# Exploring a minibinder's interface with a DUF3717 protein

The target is a DUF3717 domain-containing protein from Comamonadaceae, possibly just one domain of it: MSQLHFAQLNAALSRCMAEHPPEGQEHRLHADANLMGGLWARMVVERLDTVDLVDVDVRVQQAIELWSPAT

The starting design is a 91-residue minibinder: NIEELARLAEFIEKLYNTIMEEAAAAGSASERAEKLERDLRSLAEFLLSIMEQMLENGDDSEAARRVLRRYFNKFMIKAFQLHQALAAQAQ

Modelled complex:
Amino acid sequence: MSQLHFAQLNAALSRCMAEHPPEGQEHRLHADANLMGGLWARMVVERLDTVDLVDVDVRVQQAIELWSPAT
Amino acid sequence: NIEELARLAEFIEKLYNTIMEEAAAAGSASERAEKLERDLRSLAEFLLSIMEQMLENGDDSEAARRVLRRYFNKFMIKAFQLHQALAAQAQ
Repeated sequence: MSQLHFAQLNAALSRCMAEHPPEGQEHRLHADANLMGGLWARMVVERLDTVDLVDVDVRVQQAIELWSPAT
Repeated sequence: NIEELARLAEFIEKLYNTIMEEAAAAGSASERAEKLERDLRSLAEFLLSIMEQMLENGDDSEAARRVLRRYFNKFMIKAFQLHQALAAQAQ
């Protein structure tokens, strides 16, 4: 797929946070949630519905694939 | 370093303002969304004040960084929760 949709990212992030709730006194998030959270925030701030996959860090792409619903 | 901290403060302000604009555009907010808005505002104000003090005083101590990390995490979690609540209201 050449583009990443915000809805896909949002669902993956939601699943990761549900499976790995924030832990400890610093409310530390799972590493994958931190990775996806950065892109999530950027897309919210810039009001983006999509981004080109070539512009997305490979580690973020891998986290999204891991946490994506079966679609 | 100072440039990274300033960029982080700008990012937090932009994310906060964007989500609050979305909340205002949604009109009437649920009781849950209103509480999330108040919580997010409090976190943003406190977090930005901490970062401004760190920049002004040149404070890059481990204690300051730990407080910053804790509240940044809380801010991001709350921002996500509010955004999700607003999206649910639109459906």

The site on the target has a helical part and a loop part. The helices offer a largely nonpolar surface, including F6, L13, M17, W40, A41, V44 and V45, alongside polar N10 and S14. One target loop carries P22, Q25, E26, H27 and L29, and another carries R47.

The binder has three helices. Helix 1 lies against target A41, V44 and V45, while helix 3 runs from the loop around target E26 to target N10. Each mutant is made from the best design so far and compared with it. All structures and binding effects here are computed predictions, not measurements.

## 1. What do R70Y and I77H do to the starting design?

Prediction: The mutant is predicted to bind worse.

Binder I77 sits among the nonpolar target residues M17, P22 and L29. The more polar histidine keeps only P22 of these, though it adds a hydrogen bond to target H27. Tyrosine at binder position 70 still rests on the loop but lacks arginine's hydrogen bond to the backbone of target Q25. Either loss could matter.

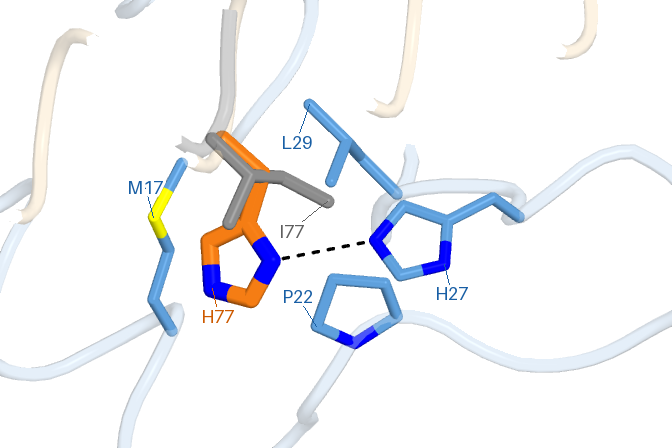
I77H beside target M17, P22, H27 and L29, with the old side chain in gray, the new one in orange and target residues in blue. Here and below, any dashes link polar atoms that lie close in one sampled model; the description keeps to bonds found in a majority of the models.

## 2. How does the binder respond to E22M and Q84L?

Prediction: Computed affinity falls.

Binder Q84 hydrogen bonds to target N10. Leucine cannot do so, and only grazes target N10 and S14. On binder helix 1, M22 and T18 now lie against target R47, but the pair may have traded a useful polar contact for packing of little value.

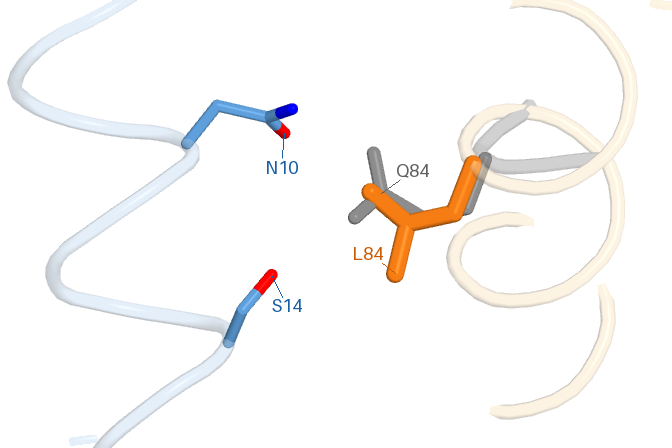
Q84L with target N10 and S14.

## 3. What happens with L15E and N73F?

Prediction: By the model, this mutant is far less likely to bind.

There is no reliable model of the bound mutant, so only the old contacts offer clues. Binder L15 covers target A41, V44 and V45, a nonpolar patch where burying glutamate should be costly. Binder N73 hydrogen bonds to the backbone of target E26 and H27, which a phenylalanine side chain cannot do.

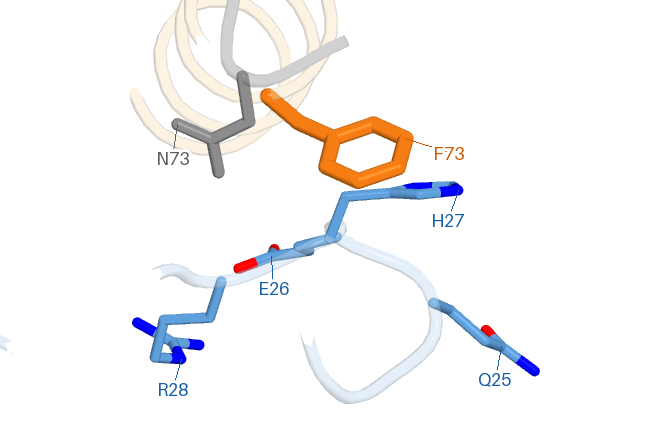
N73F laid onto the earlier design's pose, near target Q25, E26, H27 and R28.

## 4. How do L15Y and H83N fare?

Prediction: Modelled binding is greatly reduced.

Again, the binder cannot be placed with confidence. Tyrosine may be too bulky for the space that binder L15 fills, while asparagine may be too small to replace binder H83 against target F6, W40 and V44.

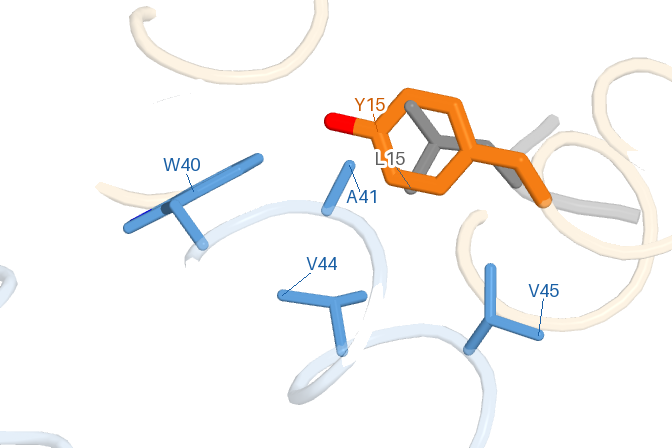
L15Y with target W40, A41, V44 and V45.

## 5. What is the effect of T18L with L68F?

Prediction: Computed affinity falls sharply.

Binder T18 touches target V44 and V45, whereas the larger leucine touches target V45 and R47. Binder Q84 also gains a hydrogen bond to target S14. Position 68, on binder helix 3, has no lasting contact with the target before or after. These modest changes do not explain so large a drop, though phenylalanine might disturb the binder's own packing.

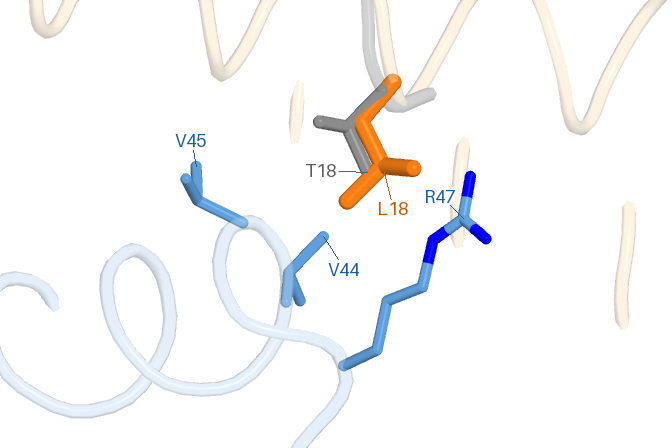
T18L beside target V44, V45 and R47.

## 6. What follows from I19F and K74V?

Prediction: The pair is expected to bind much worse.

Binder I19 only brushes target W40 and V44, and phenylalanine makes fuller contact with both. Valine at binder position 74 stays against target H27, as lysine does, but binder R69 loses its salt bridge to target E26. Fitting in the new ring may unsettle the rest of the interface, although the valine could also be responsible.

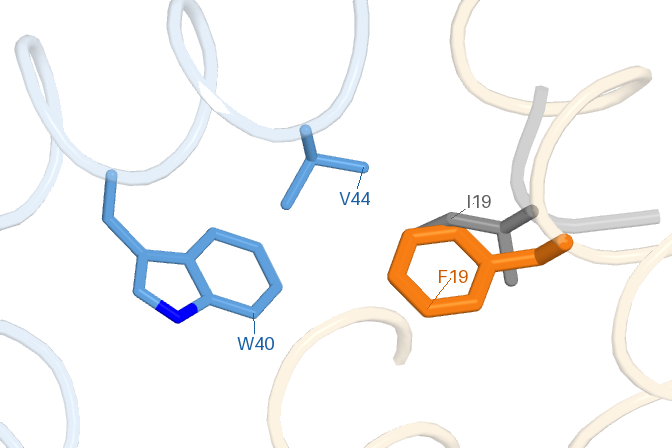
I19F with target W40 and V44.

## 7. How do T18D and R70N affect binding?

Prediction: Predicted binding is strongly reduced.

Aspartate at binder position 18 exchanges packing on target V44 and V45 for a salt bridge to target R47. The short asparagine at position 70 lets go of target Q25 and E26, and binder R69 and N73 lose contacts with that loop too. New contacts from binder A79 to target W40 and binder H83 to target N10 apparently do not compensate.

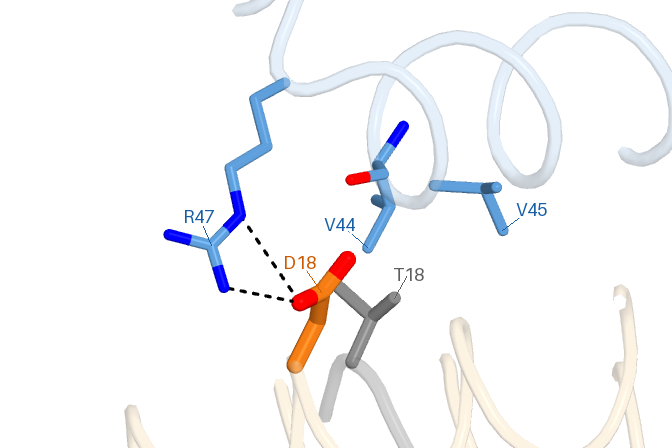
T18D near target V44, V45 and R47.

## 8. What do L55R and K78Y change?

Prediction: Modelled binding is essentially unchanged.

Position 55 on binder helix 2 and position 78 on helix 3 make no consistent contact with the target in either version, which fits a neutral result. The starting design remains the best design so far.

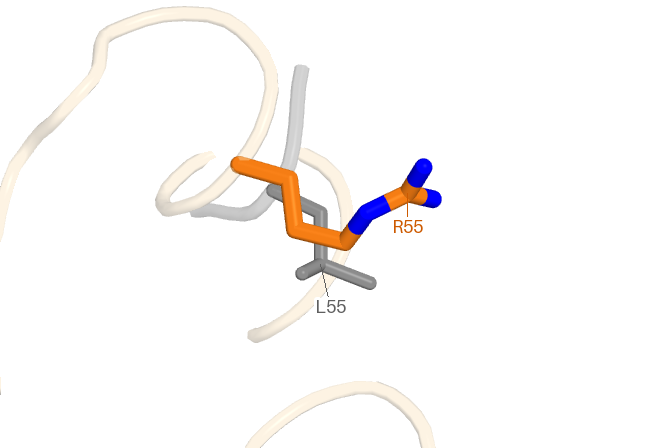
L55R, with no target residue close enough to draw.

## 9. What happens with Y71D and K74L?

Prediction: Computed affinity rises.

Leucine at binder position 74 keeps lysine's contact with target H27, offering the ring a nonpolar neighbor without a charge. Binder position 71 has no steady contact as either residue, and binder R70 loses its hydrogen bond to the backbone of target Q25. The contacts therefore do not explain the gain, and neither mutation can be credited alone. Both are carried forward in the new best design so far.

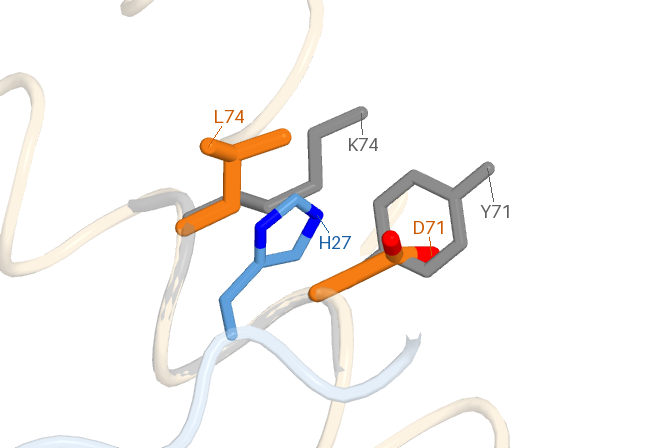
K74L and Y71D with target H27.

## 10. How does the design respond to E21D and F80L?

Prediction: It becomes less likely to bind, by the model.

Binder F80 spreads across target L13, S14, M17 and W40. The smaller leucine no longer reaches target S14, and binder Q84 switches its hydrogen bond from target N10 to S14. Since binder D21 retains the salt bridge to target R47, poorer filling at position 80 is a plausible cause, though the shorter acid may also contribute.

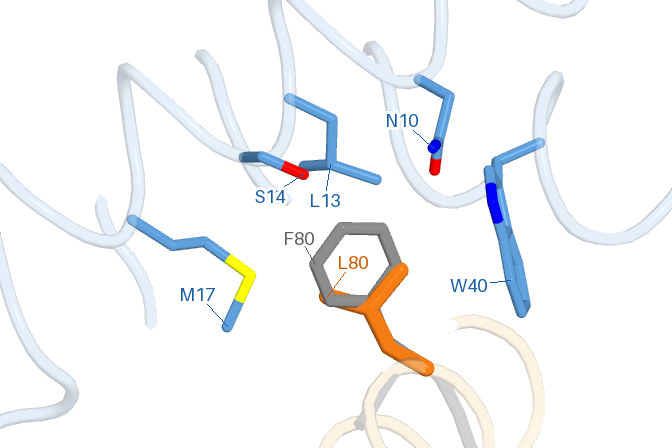
F80L among target N10, L13, S14, M17 and W40.

## 11. What is the effect of E21F with R70M?

Prediction: Predicted binding is reduced.

Binder E21 forms a salt bridge with target R47, which phenylalanine scarcely reaches. Methionine at binder position 70 still lies along target Q25 and E26, but brings no positive charge to that acidic spot. Both mutations may weaken the charge match between the proteins.

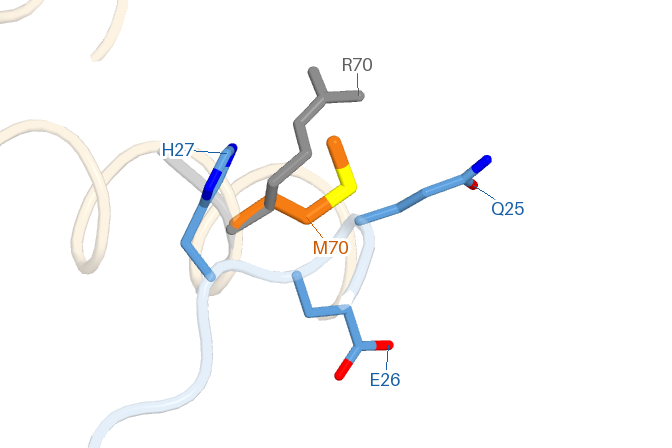
R70M beside target Q25, E26 and H27.

## 12. How do N73S and Q84E fare?

Prediction: This mutant is predicted to bind far worse.

Serine at binder position 73 loses asparagine's hydrogen bond to the backbone of target E26 and most of its contact with target H27. The salt bridge from binder R69 to target E26 also disappears. Binder E84 still hydrogen bonds to target N10, which suggests that the trouble lies at the loop, although a cost from the added charge remains possible.

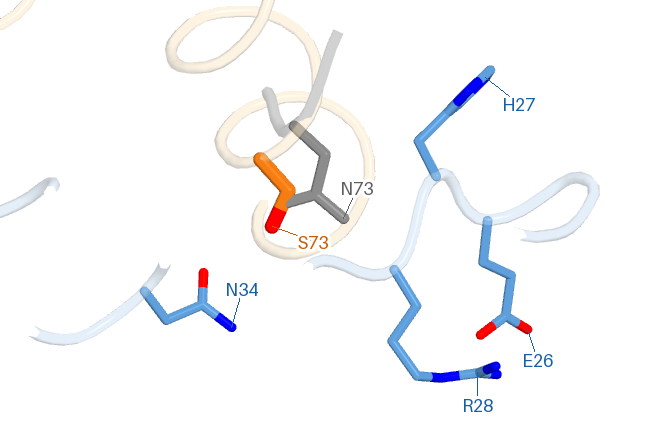
N73S with target E26, H27, R28 and N34.

## 13. What follows from R70Q and F80Y?

Prediction: Modelled affinity falls steeply.

The contacts give no clear reason. Binder Q70 keeps its packing and gains a hydrogen bond to the backbone of target Q25. Binder Y80 stays on target L13, M17 and W40 and hydrogen bonds to target S14. Burying a hydroxyl, or removing a positive charge near target E26, may cost more than these bonds return.

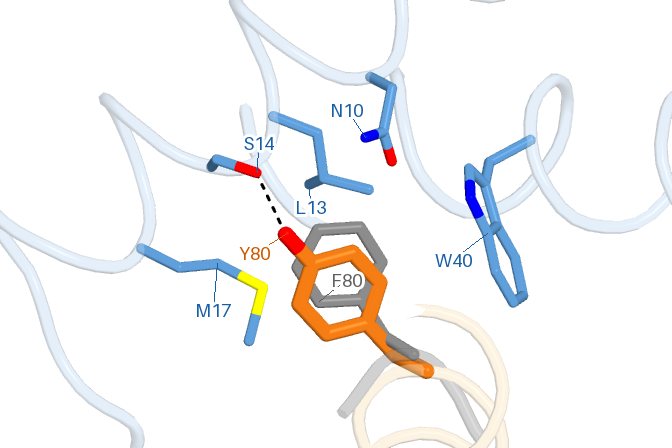
F80Y among target N10, L13, S14, M17 and W40.

## 14. What do S49R and D71V do?

Prediction: The mutant is expected to bind worse.

Neither position 49 on binder helix 2 nor position 71 on helix 3 holds a contact with the target, before or after. Elsewhere, binder R69 loses its salt bridge to target E26, while binder Q84 gains a hydrogen bond to target S14. The effect is probably indirect, perhaps through the binder's shape or its more positive charge.

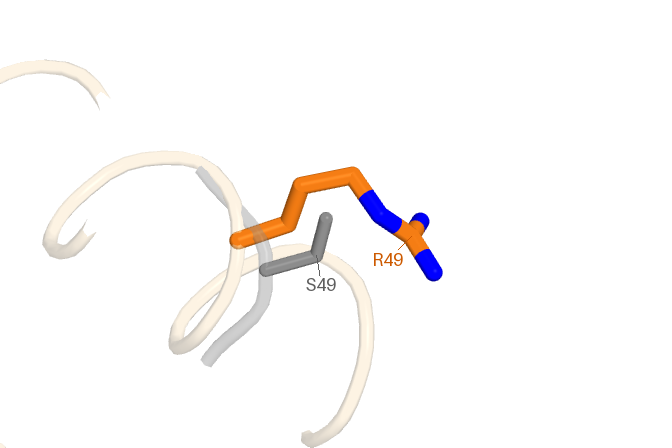
S49R, with no target residue near enough to show.

## 15. How do E22D and I77L affect binding?

Prediction: Computed binding is reduced.

Binder E22 only skims target V44, whereas aspartate finds a salt bridge with target R47. At binder position 77, leucine keeps target P22 but loses target M17 and L29, as histidine does in mutant 1. Leucine and isoleucine are the same size and both nonpolar, so this spot may depend on where the side chain branches.

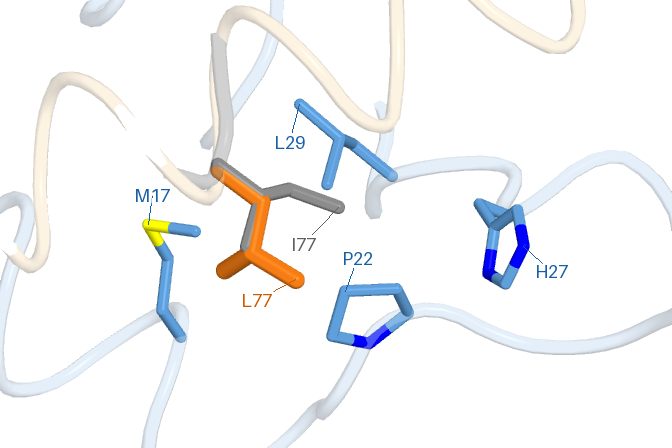
I77L with target M17, P22, H27 and L29.

## 16. What happens with L47A and L55R?

Prediction: Predicted binding is improved.

Both positions lie on binder helix 2 and lack sustained target contacts before and after, so the interface offers no explanation. Replacing these leucines might alter how the binder's helices settle, or make its surface more polar. L55R also appears in the neutral mutant 8, but with a different partner and background, so L47A is not isolated. Both mutations join the best design so far.

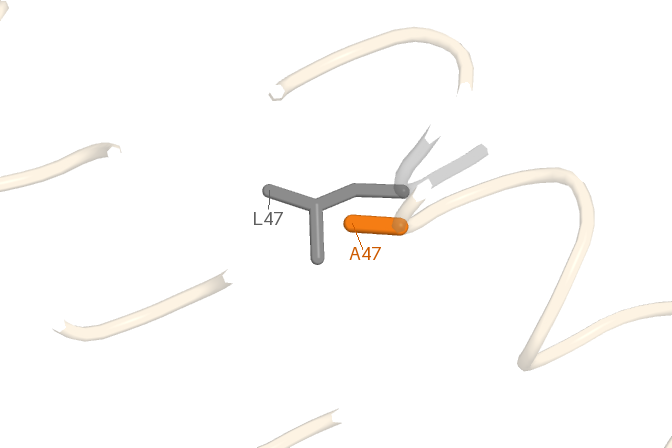
L47A, with no target residue within drawing range.

## 17. How does the design respond to S30A and F72K?

Prediction: The model finds it much less likely to bind.

Position 30, in a binder loop, has no steady target contact either way. Binder F72 has none either, but lysine there hydrogen bonds to target N34, and the binder shifts on the target. Binder F11, K14 and L15 lose contacts with target A41, V45 and W40, respectively. Binder L40 and R41 move onto target V44, putting that arginine near the likewise positive target R47. One reading is that F72 supports the binder's fold and a charge there disrupts it.

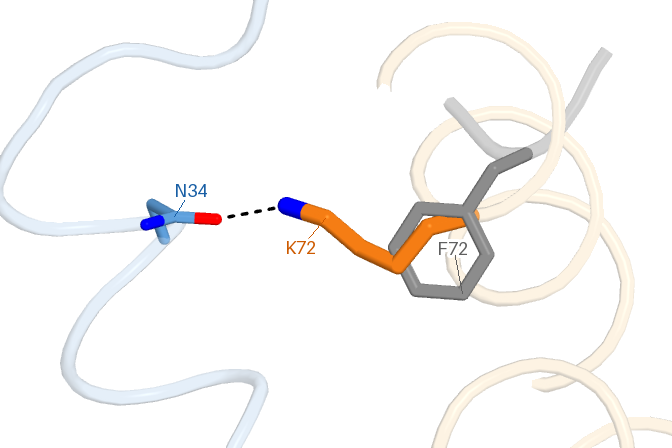
F72K with target N34.

## The final design

The best design overall is mutant 16, which carries L47A, L55R, Y71D and K74L. It is predicted to bind better than the starting design, and its interface is modelled with confidence. Of the changed residues, only L74 steadily touches the target.

Final sequence: NIEELARLAEFIEKLYNTIMEEAAAAGSASERAEKLERDLRSLAEFALSIMEQMRENGDDSEAARRVLRRDFNLFMIKAFQLHQALAAQAQ

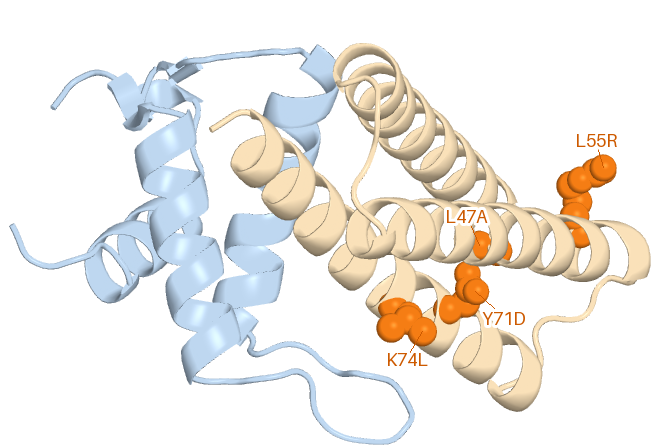
The final complex, with the target in pale blue, the binder in pale orange and the side chains that differ from the start as orange spheres.

## What this target wants from a binder

The mutations come in pairs, so preferences at single positions are inferences. On binder helix 1, the predictions favor compact, mostly nonpolar cover for target A41, V44 and V45, centered on L15 and T18 and flanked by F11 and K14. They also favor glutamate at binder position 21, opposite target R47.

At the target loop, the favored design surrounds target E26 with binder R66, R69 and R70. The amide of binder N73 reaches the loop's backbone, and binder L74 rests on target H27. Further along helix 3, the predictions favor isoleucine at 77 for target M17, P22 and L29, and phenylalanine at 80 for target L13, M17 and W40. The ring of binder H83 meets target F6, W40 and V44, and the amide of binder Q84 pairs with target N10.

The predictions argue against adding charge or bulk at binder positions 15, 18 and 19, shortening R70 or N73, reshaping I77 or F80, and putting a charge at 72. An extra hydrogen bond or salt bridge is no assurance of better predicted binding. The favored route keeps the central interface side chains and adjusts the binder around them.